# Dihydroneopterin aldolase and a three-helix minibinder: questions on side chains at the interface

Target, Helicobacter dihydroneopterin aldolase: MIFSIIIEKLEFETIIGILPLEREKTQKILVEGIFEYESQEFLDYVVLKDMIKNLFIKNQYLLLEDAIQDIAKHLKKHFSCLKSIEMSIKKLEILQDCIVGIKTKIIF
Starting binder, a 68-residue minibinder: QNILLKKELKGKSKEEILKSFILTSKAFIRNIKRIAESGEEGAEARPERLMRISASHSKVMLEALKAQ

Predicted starting complex, target first:
Amino acid sequence: MIFSIIIEKLEFETIIGILPLEREKTQKILVEGIFEYESQEFLDYVVLKDMIKNLFIKNQYLLLEDAIQDIAKHLKKHFSCLKSIEMSIKKLEILQDCIVGIKTKIIF
Amino acid sequence: QNILLKKELKGKSKEEILKSFILTSKAFIRNIKRIAESGEEGAEARPERLMRISASHSKVMLEALKAQ
Repeated sequence: MIFSIIIEKLEFETIIGILPLEREKTQKILVEGIFEYESQEFLDYVVLKDMIKNLFIKNQYLLLEDAIQDIAKHLKKHFSCLKSIEMSIKKLEILQDCIVGIKTKIIF
Repeated sequence: QNILLKKELKGKSKEEILKSFILTSKAFIRNIKRIAESGEEGAEARPERLMRISASHSKVMLEALKAQ
């Protein structure tokens, strides 16, 4: 049977982006996702959420696209039962007039 | 993103621009190494993309330095 873990409103500060100001100071990002899995084993959503946050903090990614791909790789390696990841990353503070980000779905 | 970079560099001193260049260059090198070392199939274009962005970044910073 196929289930999905839903992560909403995962907000934290991290180094992300290519601009000098983005490398100097953390910025608040919003991470949301739907993580589809098929298993009789339970997928621990606390571990899933913590892995995502820790990868951002550790790796200090440059591009949002590279961040999603790297996170997806690590999550699939750790949770072999994952079937797909649909994930968005939004920069909440970089623009005064809007919120920008990226969203994609990766099917394994 | 060059527009945002130029805007950020406006009014910076030569010393501040050089500091910004060093900081971002270290970040580009670290991330290019991480991607290259991952060994992912079909990932060969990803380090090249970052190298292209790094070159464009450096060109904008050099132009700002010369405008001093």

The target is an enzyme of folate biosynthesis. The structures and binding effects described here are all model predictions, not laboratory findings.

The modelled site has two characters. One side is mostly greasy: target Ile18, Leu19, Pro20, Leu21, Ile94 and Leu95, with the charged Arg23 and Glu24 close by. The other runs from Asn59 through Tyr61, Leu62 and Leu63 into a helix carrying Glu65, Asp66, Asp70 and Lys73. In the starting model, the binder's Leu4, Leu5 and Glu8 (helix 1) meet the greasy side, as do Thr24 (helix 2) and His57 (helix 3). Its Arg34, Arg46 and Arg49 pair with the target's acids.

Each variant is compared with the working design, the best so far. A variant predicted to bind better replaces it; otherwise the working design stays unchanged.

## T24V, S54L and H57L

What change in predicted affinity results from T24V, S54L and H57L together? Binder Thr24 lies against target Pro20. His57 touches target Ile18 and hydrogen-bonds to its backbone. Ser54 has no steady target contact.

Result: Predicted affinity rises, and all three substitutions carry forward. Val24 still covers Pro20 and Leu57 still covers Ile18, though the hydrogen bond is gone. Greasier side chains probably suit this greasy surface, but the three effects cannot be separated.

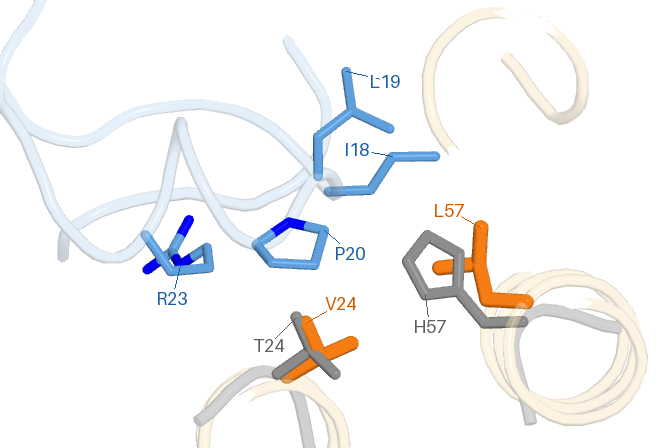
Close-up of T24V and H57L, with the old side chains gray, the new ones orange and target residues Ile18, Leu19, Pro20 and Arg23 blue. Dashes in these pictures mark polar contacts in a single prediction; the description keeps to bonds found in a majority of the models.

## L5Q, S38A and R46F

Does combining L5Q, S38A and R46F reduce the binder's affinity for the target? Binder Leu5 covers target Pro20, Ser38 only grazes Lys73, and Arg46 pairs with Asp66 while lying against Gln69.

Result: Yes, predicted affinity drops sharply. The model cannot place any of the three new side chains reliably. A likely contributor is the lost positive charge beside Asp66, which phenylalanine cannot replace.

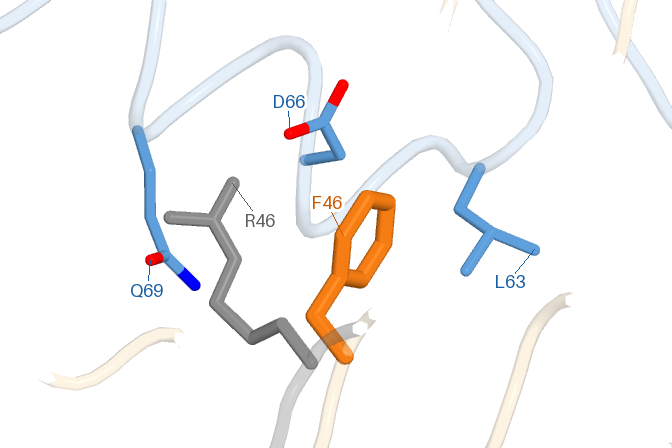
Close-up of R46F near target residues Leu63, Asp66 and Gln69.

## L23K, E48K and L57H

Would the variant with L23K, E48K and L57H be preferred over the working design? Binder Leu23 rests on target Arg23 and Glu24, and Leu57 on Ile18. Glu48 has no steady target contact.

Result: No, the working design is predicted to bind better. Lys23 keeps its neighbors, while His57 only skims Ile18, Leu19 and Pro20. Giving up greasy surface at 23 and 57 is a plausible cause.

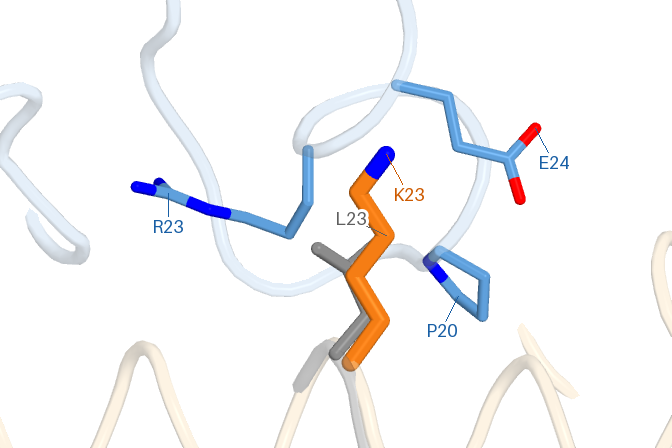
Close-up of L23K near target residues Pro20, Arg23 and Glu24.

## I3E, L4M and P47V

What happens to predicted affinity with I3E, L4M and P47V? Binder Leu4 sits against target Leu19 and Leu95. Ile3 and Pro47 make no steady target contact.

Result: Predicted affinity rises, and all three substitutions join the working design. Met4 keeps both leucines and adds Ile94, perhaps because its long, flexible side chain suits this pocket. Glu3 and Val47 still touch nothing steadily, so their share is unknown.

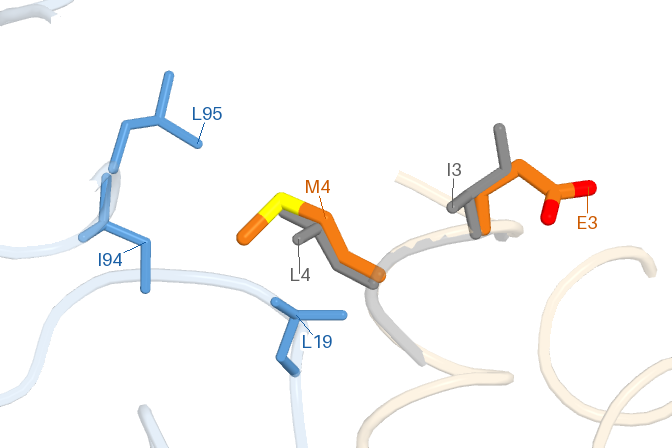
Close-up of L4M and I3E near target residues Leu19, Ile94 and Leu95.

## K7R and S13T

Do K7R and S13T reduce affinity for the target? Neither binder Lys7, on helix 1, nor Ser13, in a loop, has a steady target contact.

Result: No, predicted affinity seems steady, and the working design stays. Arg7 and Thr13 also make no steady contact. Both swaps are conservative and away from the interface, which fits the flat outcome.

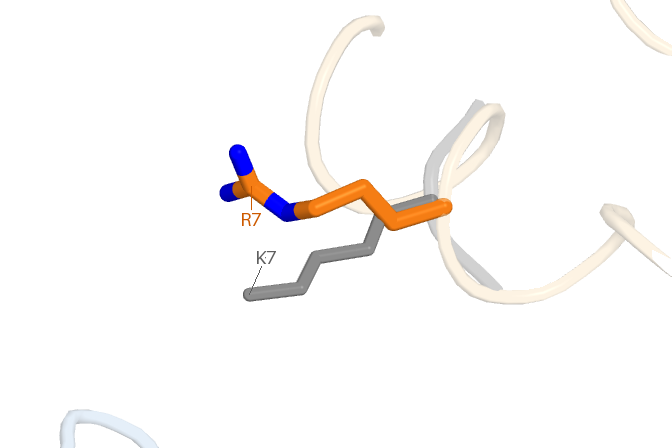
Close-up of K7R, where no target residue is close enough to be drawn.

## R34L, L57Y and M61Y

Would the R34L, L57Y and M61Y variant be preferred over the working design? Binder Arg34 lies on target Tyr61, in a region that also holds Asp70. Leu57 covers Ile18, and Met61 sits at the edge of Pro20.

Result: No, the working design is predicted to bind far better. Leu34 has no steady contact, while Tyr57 and Tyr61 stay near the same target residues as before. Losing a positive charge in this acidic region probably hurts, though the tyrosines may contribute.

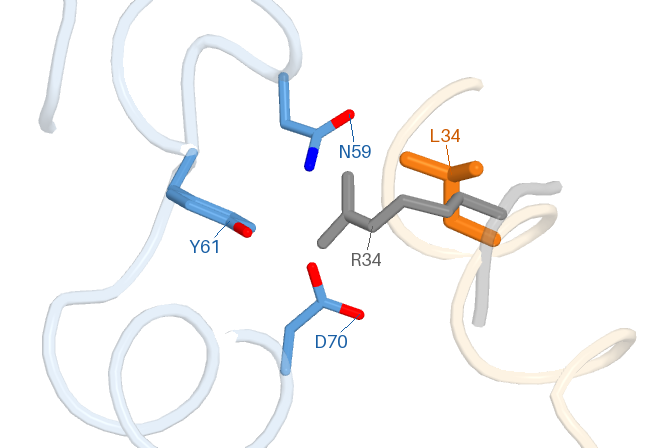
Close-up of R34L near target residues Asn59, Tyr61 and Asp70.

## L5N, A27S and M61A

How does predicted affinity change with L5N, A27S and M61A? Binder Leu5 covers target Pro20, Ala27 lies against Arg23, and Met61 is at the fringe of Pro20.

Result: Predicted affinity falls steeply. Asn5 still touches Pro20, and Ser27 even gains a hydrogen bond to Arg23, but Ala61 reaches nothing and the unchanged Leu57 loses Ile18. Polar asparagine is probably a poor stand-in for leucine here; the new hydrogen bond does not rescue the set.

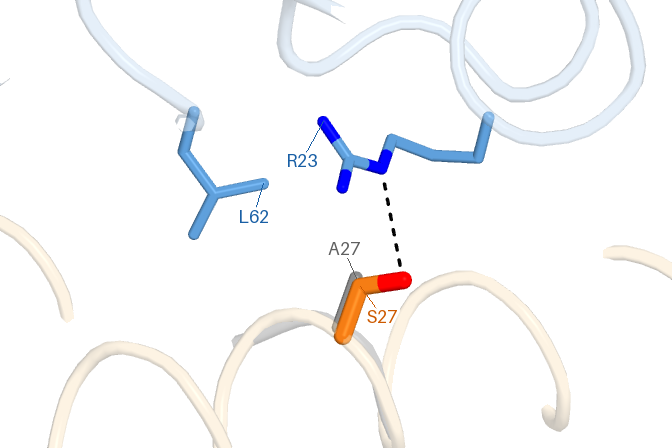
Close-up of A27S near target residues Arg23 and Leu62.

## E8Y and R30Q

Do E8Y and R30Q reduce the binder's affinity? Binder Glu8 touches target Pro20 and Leu21 and hydrogen-bonds to the backbone of Leu21. Arg30 hydrogen-bonds around Lys58, Asn59 and Gln60, but also sits near the like-charged Arg23.

Result: Yes, predicted affinity decreases. Tyr8 keeps its packing but hydrogen-bonds to Glu24 instead of the Leu21 backbone. Gln30 only brushes Lys58 and Asn59. The lost backbone hydrogen bond at position 8 may matter, though position 30 changes too.

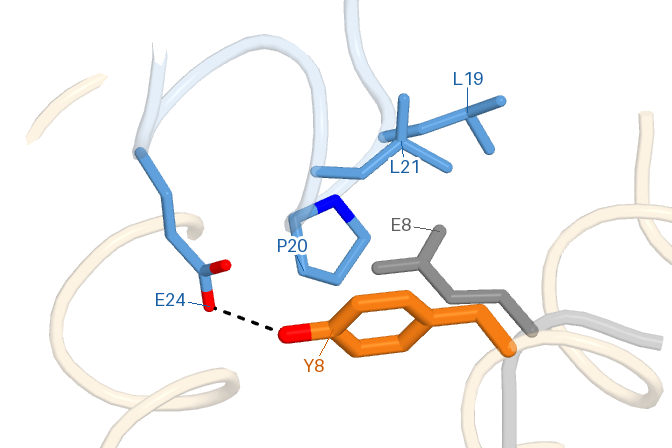
Close-up of E8Y near target residues Leu19, Pro20, Leu21 and Glu24.

## S20D and R30P

Would the S20D and R30P variant be preferred over the working design? Binder Ser20 rests on target Pro20, and Arg30 has the hydrogen bonds and the close positive neighbor just described. Proline within a helix is usually a risk.

Result: Yes, it is predicted to bind better, and both substitutions carry forward. Asp20 still touches Pro20, Pro30 has no steady contact, and the unchanged Asn31 gains a hydrogen bond to the Leu62 backbone. The contacts do not clearly explain the gain.

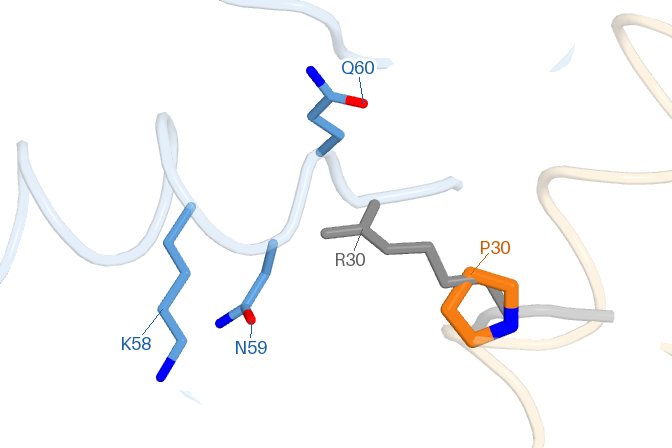
Close-up of R30P near target residues Lys58, Asn59 and Gln60.

## Q1D, L23K and V24A

What change in predicted affinity follows from Q1D, L23K and V24A? Binder Gln1 touches target Ile18, Leu23 covers Arg23 and Glu24, and Val24 covers Pro20.

Result: Predicted affinity falls. Lys23 forms a salt bridge with Glu24 and Ala24 still meets Pro20, but Asp1 merely nears Leu19 and Leu57 loses Ile18. The likely cost is greasy surface, which the new salt bridge does not repay.

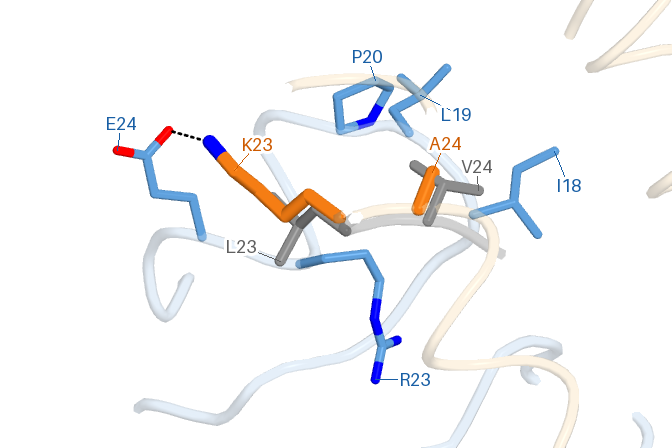
Close-up of L23K and V24A near target residues Ile18, Leu19, Pro20, Arg23 and Glu24.

## E8A, L23M and I35L

Do E8A, L23M and I35L reduce affinity for the target? Binder Glu8 holds Pro20 and the Leu21 backbone, Leu23 lies on Arg23 and Glu24, and Ile35 rests against Asp66.

Result: Yes, predicted affinity decreases. Met23 adds contact with Pro20, but Ala8 touches nothing steadily and Leu35 hardly reaches Asp66. Alanine cannot supply the side-chain hydrogen bond of Glu8, a probable part of the loss.

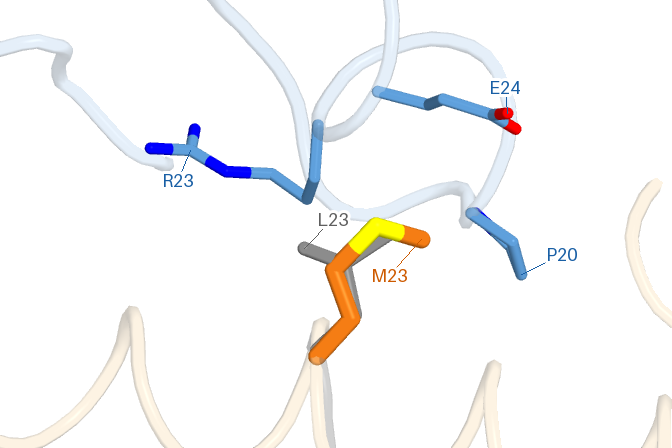
Close-up of L23M near target residues Pro20, Arg23 and Glu24.

## M4L, P30K and E37K

Would the M4L, P30K and E37K variant be preferred over the working design? Binder Met4 covers target Leu19, Ile94 and Leu95. Pro30 and Glu37 have no steady target contact.

Result: No, the working design is predicted to bind better. Leu4 loses Ile94, Lys30 comes loosely near Lys58 and Gln60, and Lys37 stays clear of the target. Two lysines near each other at position 30 may be unfavorable, but M4L could equally contribute.

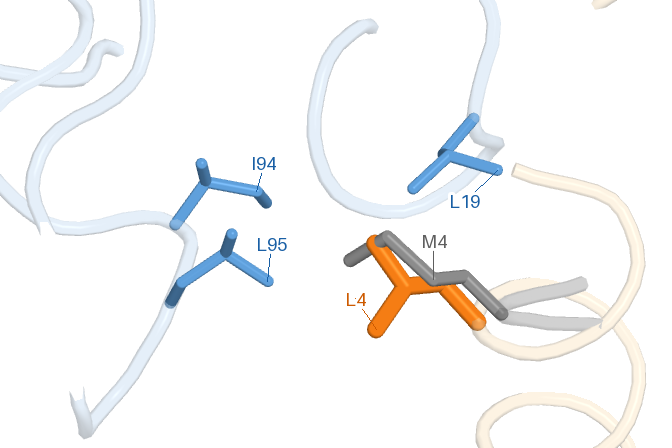
Close-up of M4L near target residues Leu19, Ile94 and Leu95.

## V24T, L50F and L57I

What do V24T, L50F and L57I do to predicted affinity? Binder Val24 covers target Pro20, Leu50 covers Leu63, and Leu57 covers Ile18.

Result: Predicted affinity falls. Thr24 adds Arg23, Phe50 adds Leu62 and Asp66, and Ile57 keeps Ile18. Yet Asn31 loses its hydrogen bond to the Leu62 backbone, so bulkier Phe50 may disturb its surroundings.

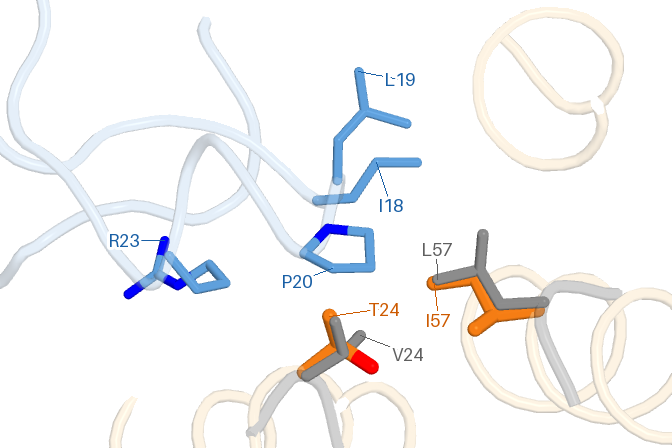
Close-up of V24T and L57I near target residues Ile18, Leu19, Pro20 and Arg23.

## V24I, A27D and R49M

Do V24I, A27D and R49M reduce the binder's affinity? Binder Val24 covers target Pro20 and Ala27 touches Arg23. Arg49 lies on Leu63 and pairs with Glu65.

Result: Yes, predicted affinity drops sharply. Ile24 adds Leu19 and Asp27 forms a salt bridge with Arg23, but Met49 has no steady contact. Uncharged methionine cannot pair with Glu65, a likely part of the damage.

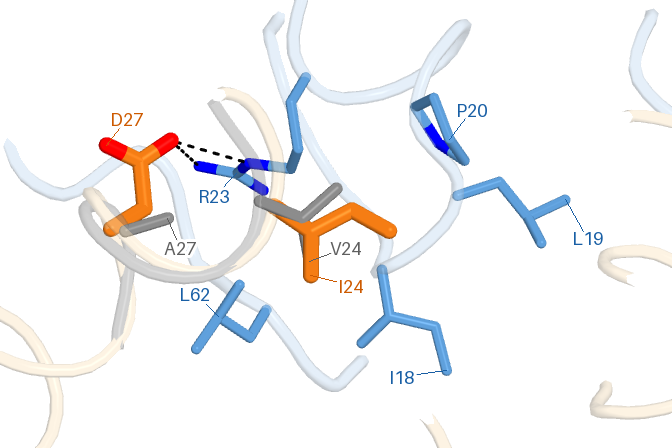
Close-up of V24I and A27D near target residues Ile18, Leu19, Pro20, Arg23 and Leu62.

## N31L and L50Y

Would the N31L and L50Y variant be preferred over the working design? Binder Asn31 touches target Leu62 and hydrogen-bonds to its backbone, while Leu50 covers Leu63.

Result: No, the working design is predicted to bind better. Tyr50 gains Leu62 and a hydrogen bond to Asp66, but Leu31 cannot make asparagine's hydrogen bond, and Arg34 loses Asn59, Tyr61 and Asp70. Those losses plausibly outweigh the gains.

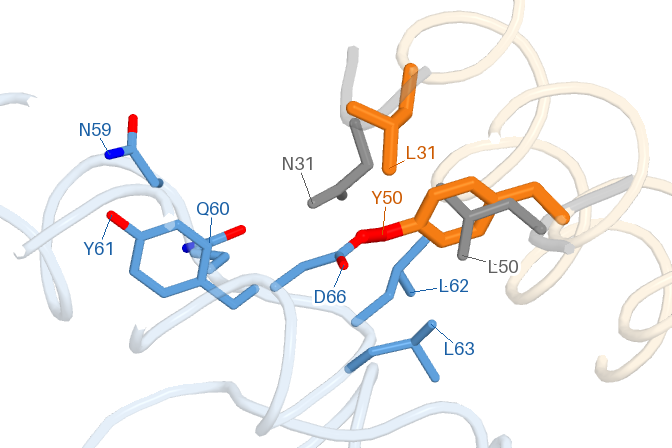
Close-up of L50Y and N31L near target residues Asn59, Gln60, Tyr61, Leu62, Leu63 and Asp66.

## M4A, E8I and D20S

What is the predicted effect of M4A, E8I and D20S? Binder Met4 fills the space by target Leu19, Ile94 and Leu95. Glu8 holds Pro20 and the Leu21 backbone, and Asp20 touches Pro20.

Result: Predicted affinity falls. Ala4 barely meets Leu19, Ile8 covers Leu19 and Leu21 without the hydrogen bond, and Ser20 keeps Pro20. Alanine is probably too small to fill methionine's place.

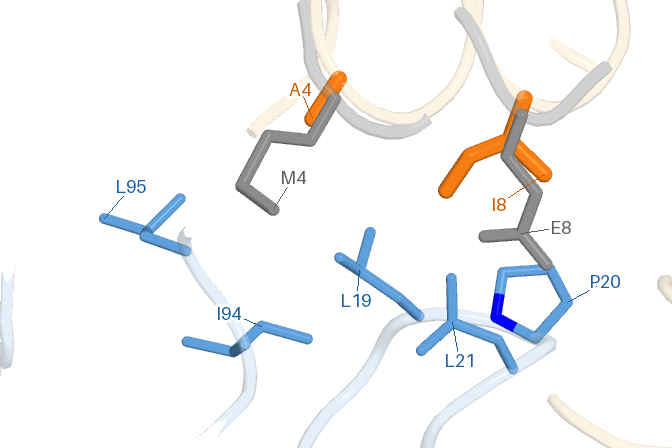
Close-up of E8I and M4A near target residues Leu19, Pro20, Leu21, Ile94 and Leu95.

## A27I and M61W

Do A27I and M61W reduce affinity for the target? Binder Ala27 lies against target Arg23, and Met61 sits at the edge of Pro20.

Result: Yes, predicted affinity drops sharply. Ile27 adds Leu62, and Trp61 stays at the edge of Pro20. Meanwhile Asn31 loses its backbone hydrogen bond, Arg34 loses Asn59 and Ile35 loses Asp66. Added bulk may disturb the fit, though size cannot be the whole story at 27, since the small A27S also sits in a weaker variant.

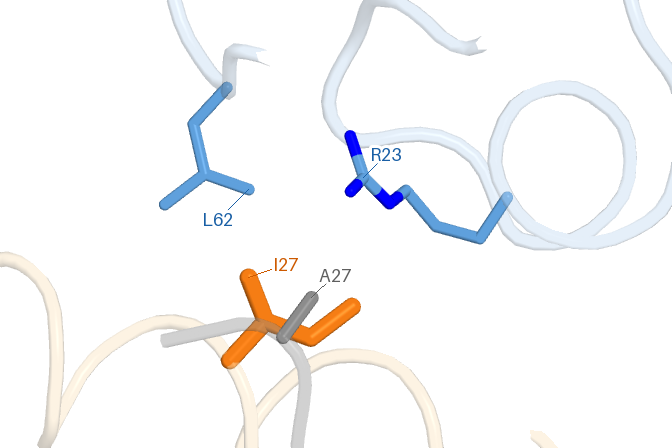
Close-up of A27I near target residues Arg23 and Leu62.

## The final design

The best design overall is the S20D and R30P variant, which also carries I3E, L4M, T24V, P47V, S54L and H57L. Its predicted affinity is far better than the starting binder's.

Final binder: QNEMLKKELKGKSKEEILKDFILVSKAFIPNIKRIAESGEEGAEARVERLMRILASLSKVMLEALKAQ

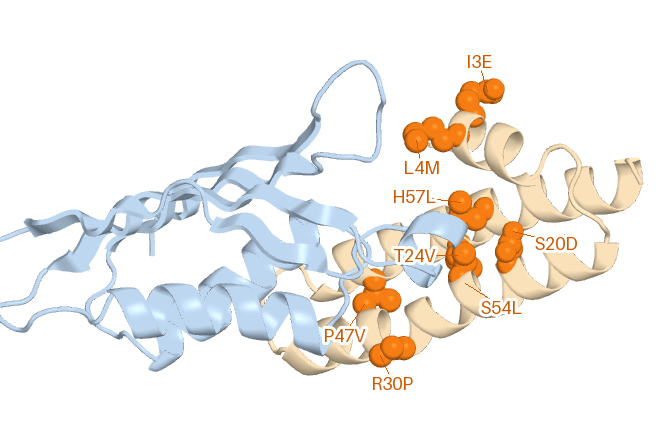
The whole final complex, with the target pale blue, the binder pale orange and the side chains that differ from the start shown as orange spheres.

## What does this target want from a binder?

The predictions favor greasy side chains of fitted size against Ile18, Leu19, Pro20, Ile94 and Leu95: methionine at binder position 4, leucine at 5 and 57, and valine at 24. Leucine also looks best at 23, where lysine and methionine appear only in weaker variants.

Glu8 seems worth keeping for its hydrogen bond to the Leu21 backbone, as does Asn31 for its bond to the Leu62 backbone. Toward the target's acidic helix, the predictions favor arginine at 34, 46 and 49. Small alanine at 27 and leucine at 50 also look preferable to the replacements tried.

What to avoid is trading these features for isolated new contacts: several weaker variants gain a hydrogen bond or salt bridge and still lose ground. These lessons remain tentative, because the substitutions always come in groups and no position is tested alone. The benefit of Asp20 with Pro30 in particular lacks a clear explanation.